The target is a zinc finger DksA/TraR C4-type domain-containing protein.

Target sequence: MTVAIHQTEAVADEPLELLRGMLAEQFALHTARLAELAVSEGLPDGGEDQHTLDVLATASRQAIRDAARALQRMAEGTYGLCENCHQSIPLGRLRAMPDARYCTRCRPHIGRRRWT

Starting nanobody, numbered sequentially along the chain: QVQLVESGGGVVQTGDSLMLSCTVSGHTSSINALGWFRQTPRKQREFVAAILTIVDDTIYGNSVKGRFTVSRDNAKNMVYLRMNSLKPEDTAVYFCAVMKNLRGFSINAKEWDYWGQGTQVTVSS

Every structure and binding effect here is computed rather than measured.

What do the binder mutations N32I and D57Y mean for target engagement?

Prediction: Probably much weaker engagement. In the starting design, our first template, Asn32 in CDR1 rests against the target's Phe27, and Asp57 in CDR2 forms a salt bridge with the target's Arg65. Tyrosine cannot supply that negative charge. The variant has no reliable bound pose, and this step cannot separate the two mutations.

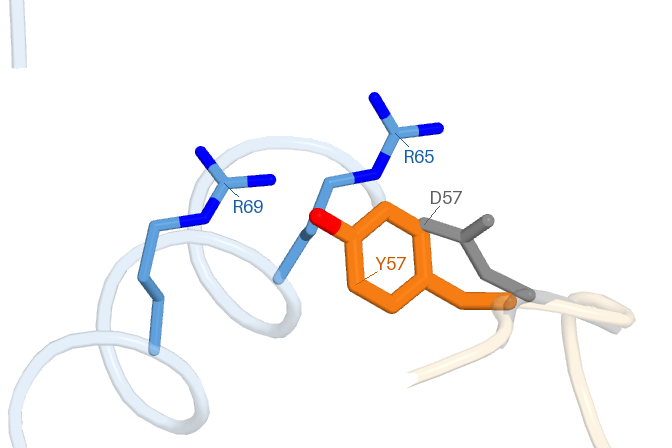
D57Y overlaid on the template's pose near target Arg65 and Arg69, with the old side chain gray, the new one orange and target residues blue. Dashes in these pictures mark polar contacts in a single prediction; some don't hold up in repeat predictions, and the text doesn't count them.

Would you expect L52A and L102D to destabilise the complex?

Prediction: Yes, it is likely destabilised severely. Leu52 in CDR2 only grazes target Ala68, as Leu102 in CDR3 does target Phe27. Yet shrinking one and charging the other leaves no convincing pose, a result these light contacts do not readily explain.

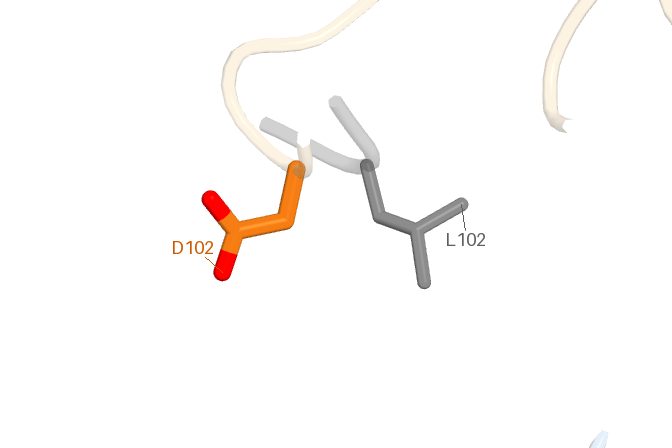
L102D overlaid on the template's pose, with no target residue close enough to draw.

Is D57Y alone something I'd regret ordering, binding-wise?

Prediction: Probably; modelled binding gets far worse. With binder Asn32 untouched, this mutation is enough to leave the pose uncertain. Losing the charge pair with target Arg65 plausibly contributes, as may the difficulty of fitting a long aromatic side chain there.

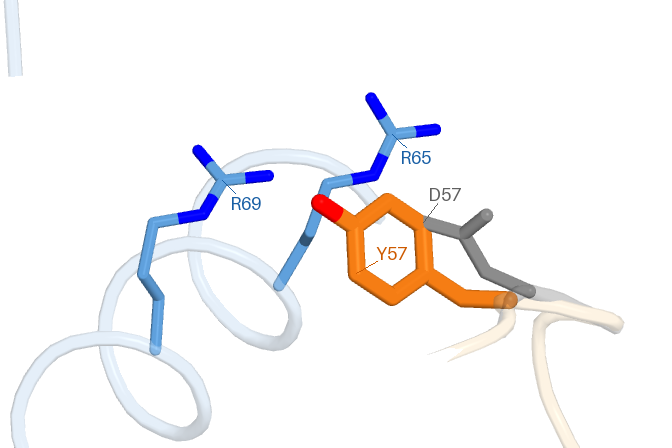
D57Y overlaid on the template's pose beside target Arg65 and Arg69.

With L102K, R103K and G104T in CDR3, is binding tightened or loosened?

Prediction: Tightened, by the look of the model. Binder Gly104 only brushes target Phe27, whereas Thr104 has a side chain to set against target Ala24. Binder Lys103 keeps arginine's light contacts with target Ala24 and Phe27 and adds one with Ala28. The binder's Lys102 has no steady partner, and its Asn32 comes away from target Phe27. Threonine's new packing may explain the gain, but it is not tested alone. All three mutations enter the template.

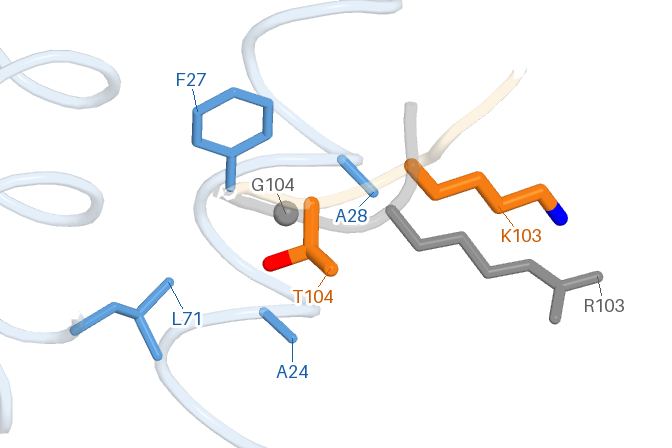
R103K and G104T with target Ala24, Phe27, Ala28 and Leu71.

What follows for target engagement from D57F and I107L?

Prediction: Probably far weaker engagement. In this template, binder Asp57 forms salt bridges with both target Arg65 and Arg69; Phe57 merely lies against Arg65. In CDR3, Leu107 keeps isoleucine's contacts with target Gln72 and Ala75 but misses Glu76. Elsewhere, binder Leu52 gains target Phe27, while binder Phe105 loses target Ala68. The lost charge, the altered branching or both could be responsible, and neither mutation is kept.

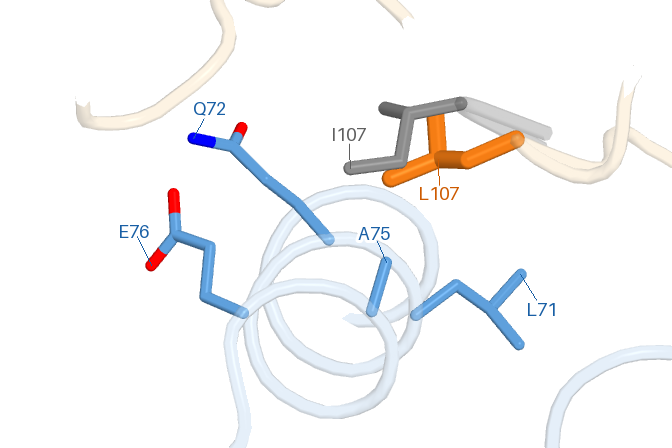
I107L with target Leu71, Gln72, Ala75 and Glu76.

Should we expect I54M and I59L in CDR2 to destabilise the complex?

Prediction: No, the complex is likely stabilised. Binder Ile54 sits against target Ile64, and the longer, flexible methionine keeps that contact while also reaching Phe27. Binder Leu59 trades isoleucine's contacts with target Ala68 and Gln72 for Arg69, whose hydrocarbon stem can suit a nonpolar neighbour. Either mutation could supply the benefit, and both are carried forward.

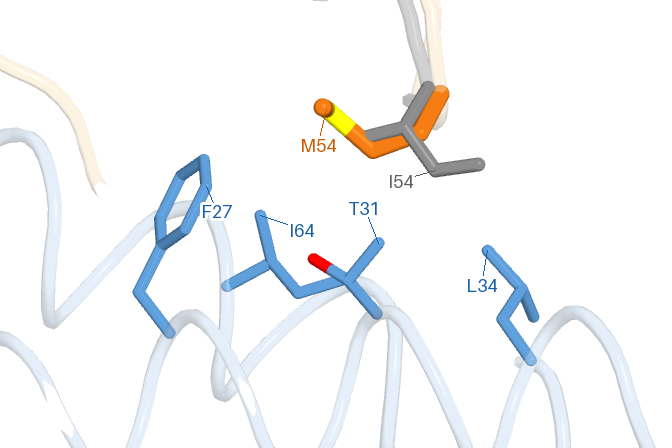
I54M with target Phe27, Thr31, Leu34 and Ile64.

As far as binding goes, would I regret ordering E111D?

Prediction: Not really; expected binding is about the same. Neither glutamate nor the shorter aspartate at this CDR3 position makes a lasting target contact, and the charge is preserved. The template keeps Glu111.

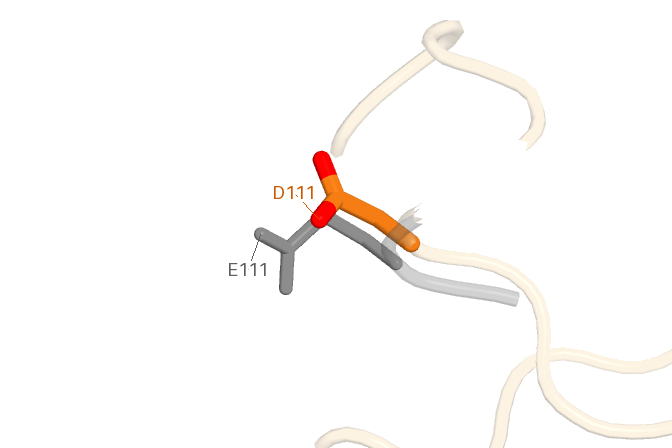
E111D, with no target residue near enough to show.

Do V55G, D57I and I107V tighten or loosen binding?

Prediction: Loosened greatly, it seems, with no dependable pose in the model. The template's Val55 in CDR2 nestles against target Arg61 and Ile64, its Asp57 pairs with target Arg65, and its Ile107 spans target Gln72, Ala75 and Glu76. The mutations remove a side chain, a charge and a methyl group respectively, so their individual costs are unknown.

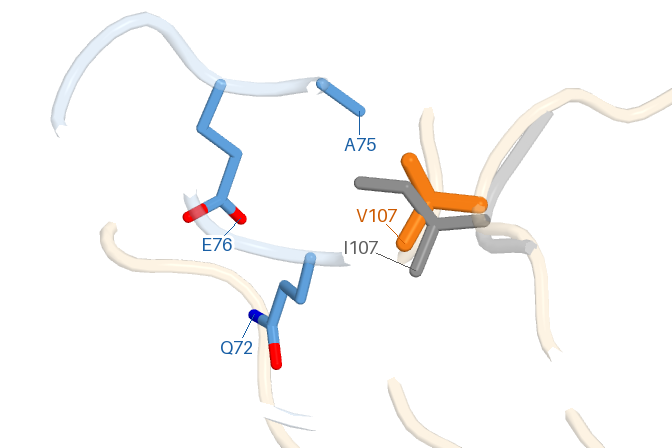
I107V overlaid on the template's pose near target Gln72, Ala75 and Glu76.

What is the consequence of D57S for target engagement?

Prediction: Probably much weaker engagement. Binder Ser57 still touches target Arg65, but the salt bridge disappears, the pose shifts and binder Met54 loses target Phe27. Serine is small and polar, so crowding is an unlikely explanation. The missing charge is a better candidate in this template.

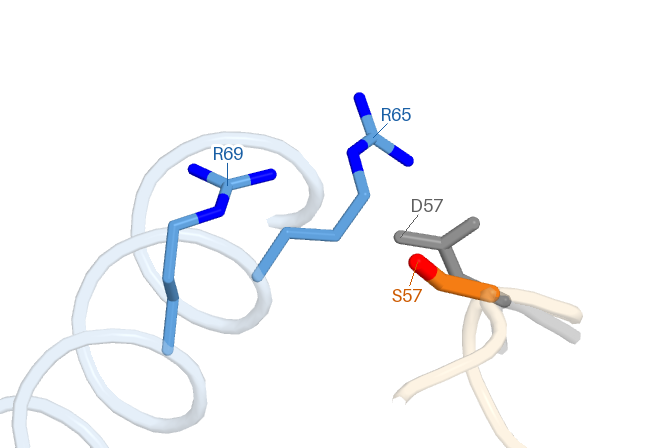
D57S with target Arg65 and Arg69.

Would you expect F105R to make the complex less stable?

Prediction: Yes, it is likely far less stable. Phe105 in CDR3 lies against target Phe27 and Ala68, a nonpolar patch well suited to an aromatic ring. With arginine, no trustworthy pose emerges, perhaps because it gives up the ring's packing and brings a charge that is costly to bury.

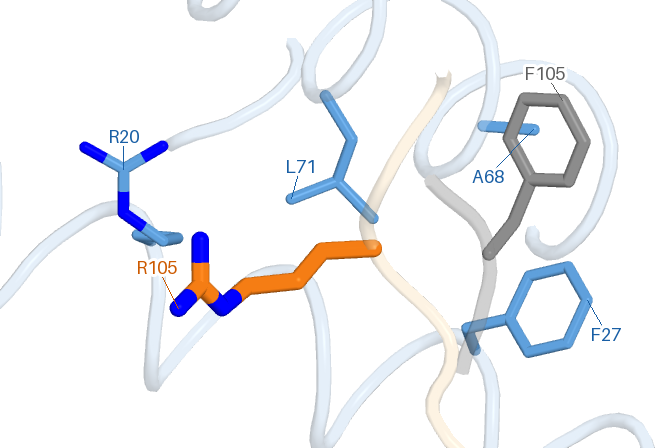
F105R overlaid on the template's pose with target Arg20, Phe27, Ala68 and Leu71.

Is M99D an order I'd regret when it comes to binding?

Prediction: No, it is expected to improve binding. Neither methionine nor aspartate at this CDR3 position holds a steady target contact, so the effect appears indirect, possibly through loop shape. Binder Asn32 regains target Phe27, and binder Lys102 settles against target Thr31. Meanwhile, binder Met54 leaves target Phe27 and Ile64 and now rests on Leu34. Asp99 joins the template.

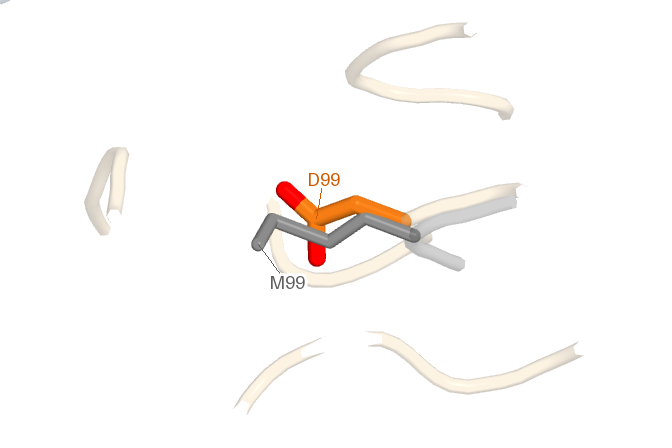
M99D, with no target residue close enough to draw.

With M54L and T104L, does the binder hold more tightly or more loosely?

Prediction: Much more loosely, judging by the model. Binder Leu54 keeps target Leu34 and adds Thr31, while binder Leu104 keeps target Ala24 and adds Leu71. These contacts do not explain the drop, but they show that touching more residues need not mean a better fit. The template is unchanged.

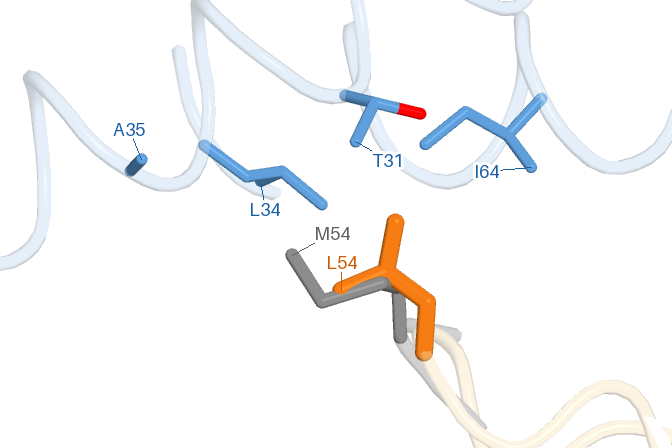
M54L with target Thr31, Leu34, Ala35 and Ile64.

How do L52M, K102V and T104W affect target engagement?

Prediction: Engagement is probably far weaker. Binder Met52 keeps target Ala68 and adds Arg65, but CDR3 loses packing. Its Val102 only skims target Phe27 and Thr31, where lysine rests on Thr31, and its Trp104 gives up target Ala24 for a glancing touch on Phe27. Valine may be too short or tryptophan too bulky, though no mutation is isolated here.

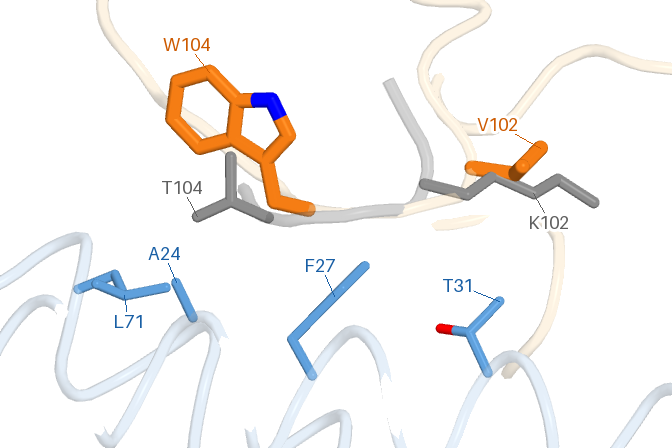
T104W and K102V with target Ala24, Phe27, Thr31 and Leu71.

Would F105R destabilise the complex now that the template carries Asp99?

Prediction: Yes, severe destabilisation is again likely. Binder Phe105 still sits against target Phe27 and Ala68, and arginine again leaves no reliable pose. The same result on two templates strengthens the inference that this patch prefers a nonpolar partner.

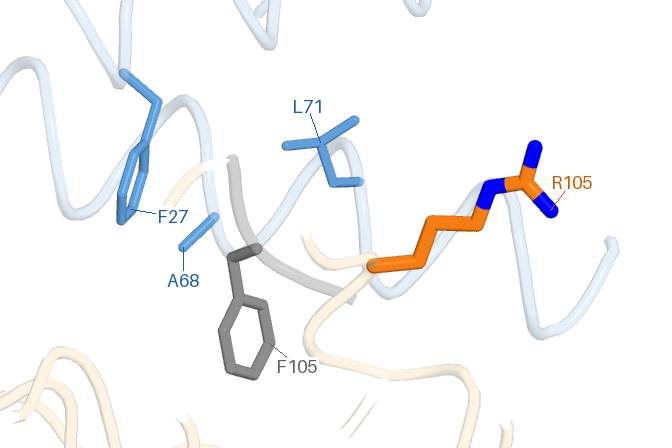
F105R overlaid on the template's pose with target Phe27, Ala68 and Leu71.

Binding-wise, would I be sorry to order D57N with L59N?

Prediction: Probably; computed binding gets much worse, and the pose is uncertain. Asparagine resembles binder Asp57 in shape but lacks the charge that pairs with target Arg65. At binder position 59, it puts a polar amide where leucine covers target Ala68 and Arg69. Either loss could matter.

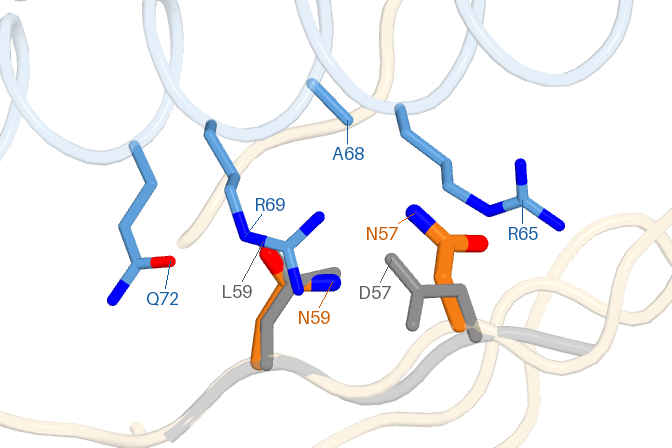
D57N and L59N overlaid on the template's pose with target Arg65, Ala68, Arg69 and Gln72.

With D57F and K102L, is binding tightened or loosened?

Prediction: Seemingly neither, according to the model. Binder Phe57 lies against target Arg65 without a salt bridge, binder Leu102 keeps lysine's contact with target Thr31, and binder Leu59 loses target Arg69. The salt bridge is therefore not indispensable in every setting. An aromatic ring can interact favorably with arginine, or K102L may offset a loss; the contacts do not settle which. The earlier D57F variant differs in both template and companion mutation, so it cannot settle this either. The template stays as it is.

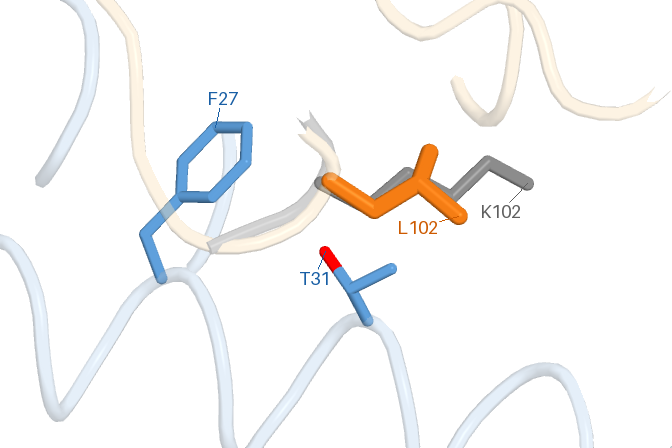
K102L with target Phe27 and Thr31.

The best design overall carries I54M, I59L, M99D, L102K, R103K and G104T. It is predicted to bind far better than the starting nanobody, with a confidently modelled interface.

Final sequence: QVQLVESGGGVVQTGDSLMLSCTVSGHTSSINALGWFRQTPRKQREFVAAILTMVDDTLYGNSVKGRFTVSRDNAKNMVYLRMNSLKPEDTAVYFCAVDKNKKTFSINAKEWDYWGQGTQVTVSS

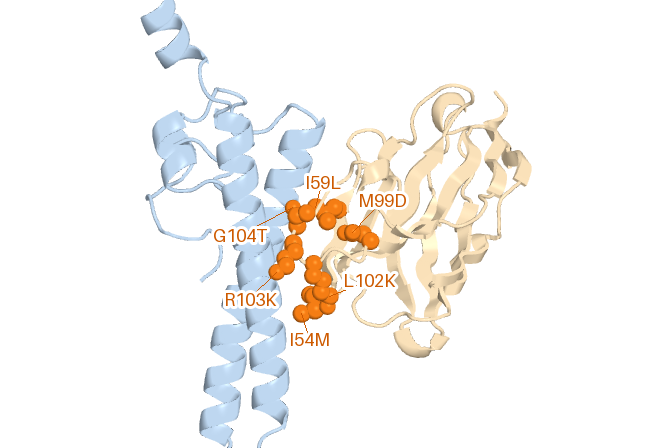
The whole final complex, with the target pale blue, the binder pale orange and side chains that differ from the start shown as orange spheres.

So what does this target want from a binder? The predictions favor well-fitted, largely nonpolar packing across its helices, together with a charge pair. In CDR3, that means aromatic Phe105 against target Phe27 and Ala68, and branched Ile107 against target Gln72, Ala75 and Glu76. In CDR2, acidic Asp57 is the best-supported partner for target Arg65. Every variant that replaces it fares far worse, except D57F with K102L, which only draws level.

Around these, the favored design puts hydrophobic CDR2 side chains on the target: Leu52 on Ala68, Met54 on Leu34, Val55 on Arg61 and Ile64, and Leu59 on Ala68 and Arg69. The binder's compact Thr104 meets target Ala24, and its long Lys102 reaches target Thr31. These preferences, like that for binder Ile107, come from combined mutations and are less certain individually. Binder Asn32 on target Phe27 and a backbone hydrogen bond from framework Tyr60 to target Gln72 complete the interface, while binder Asp99 appears to help indirectly.

The predictions argue against arginine at binder position 105 and against serine or tyrosine at 57. More tentatively, they discourage bulky residues at 104 and shrinking the side chains at 52, 55 or 107. Extra hydrophobic bulk appears worthwhile only where it fits.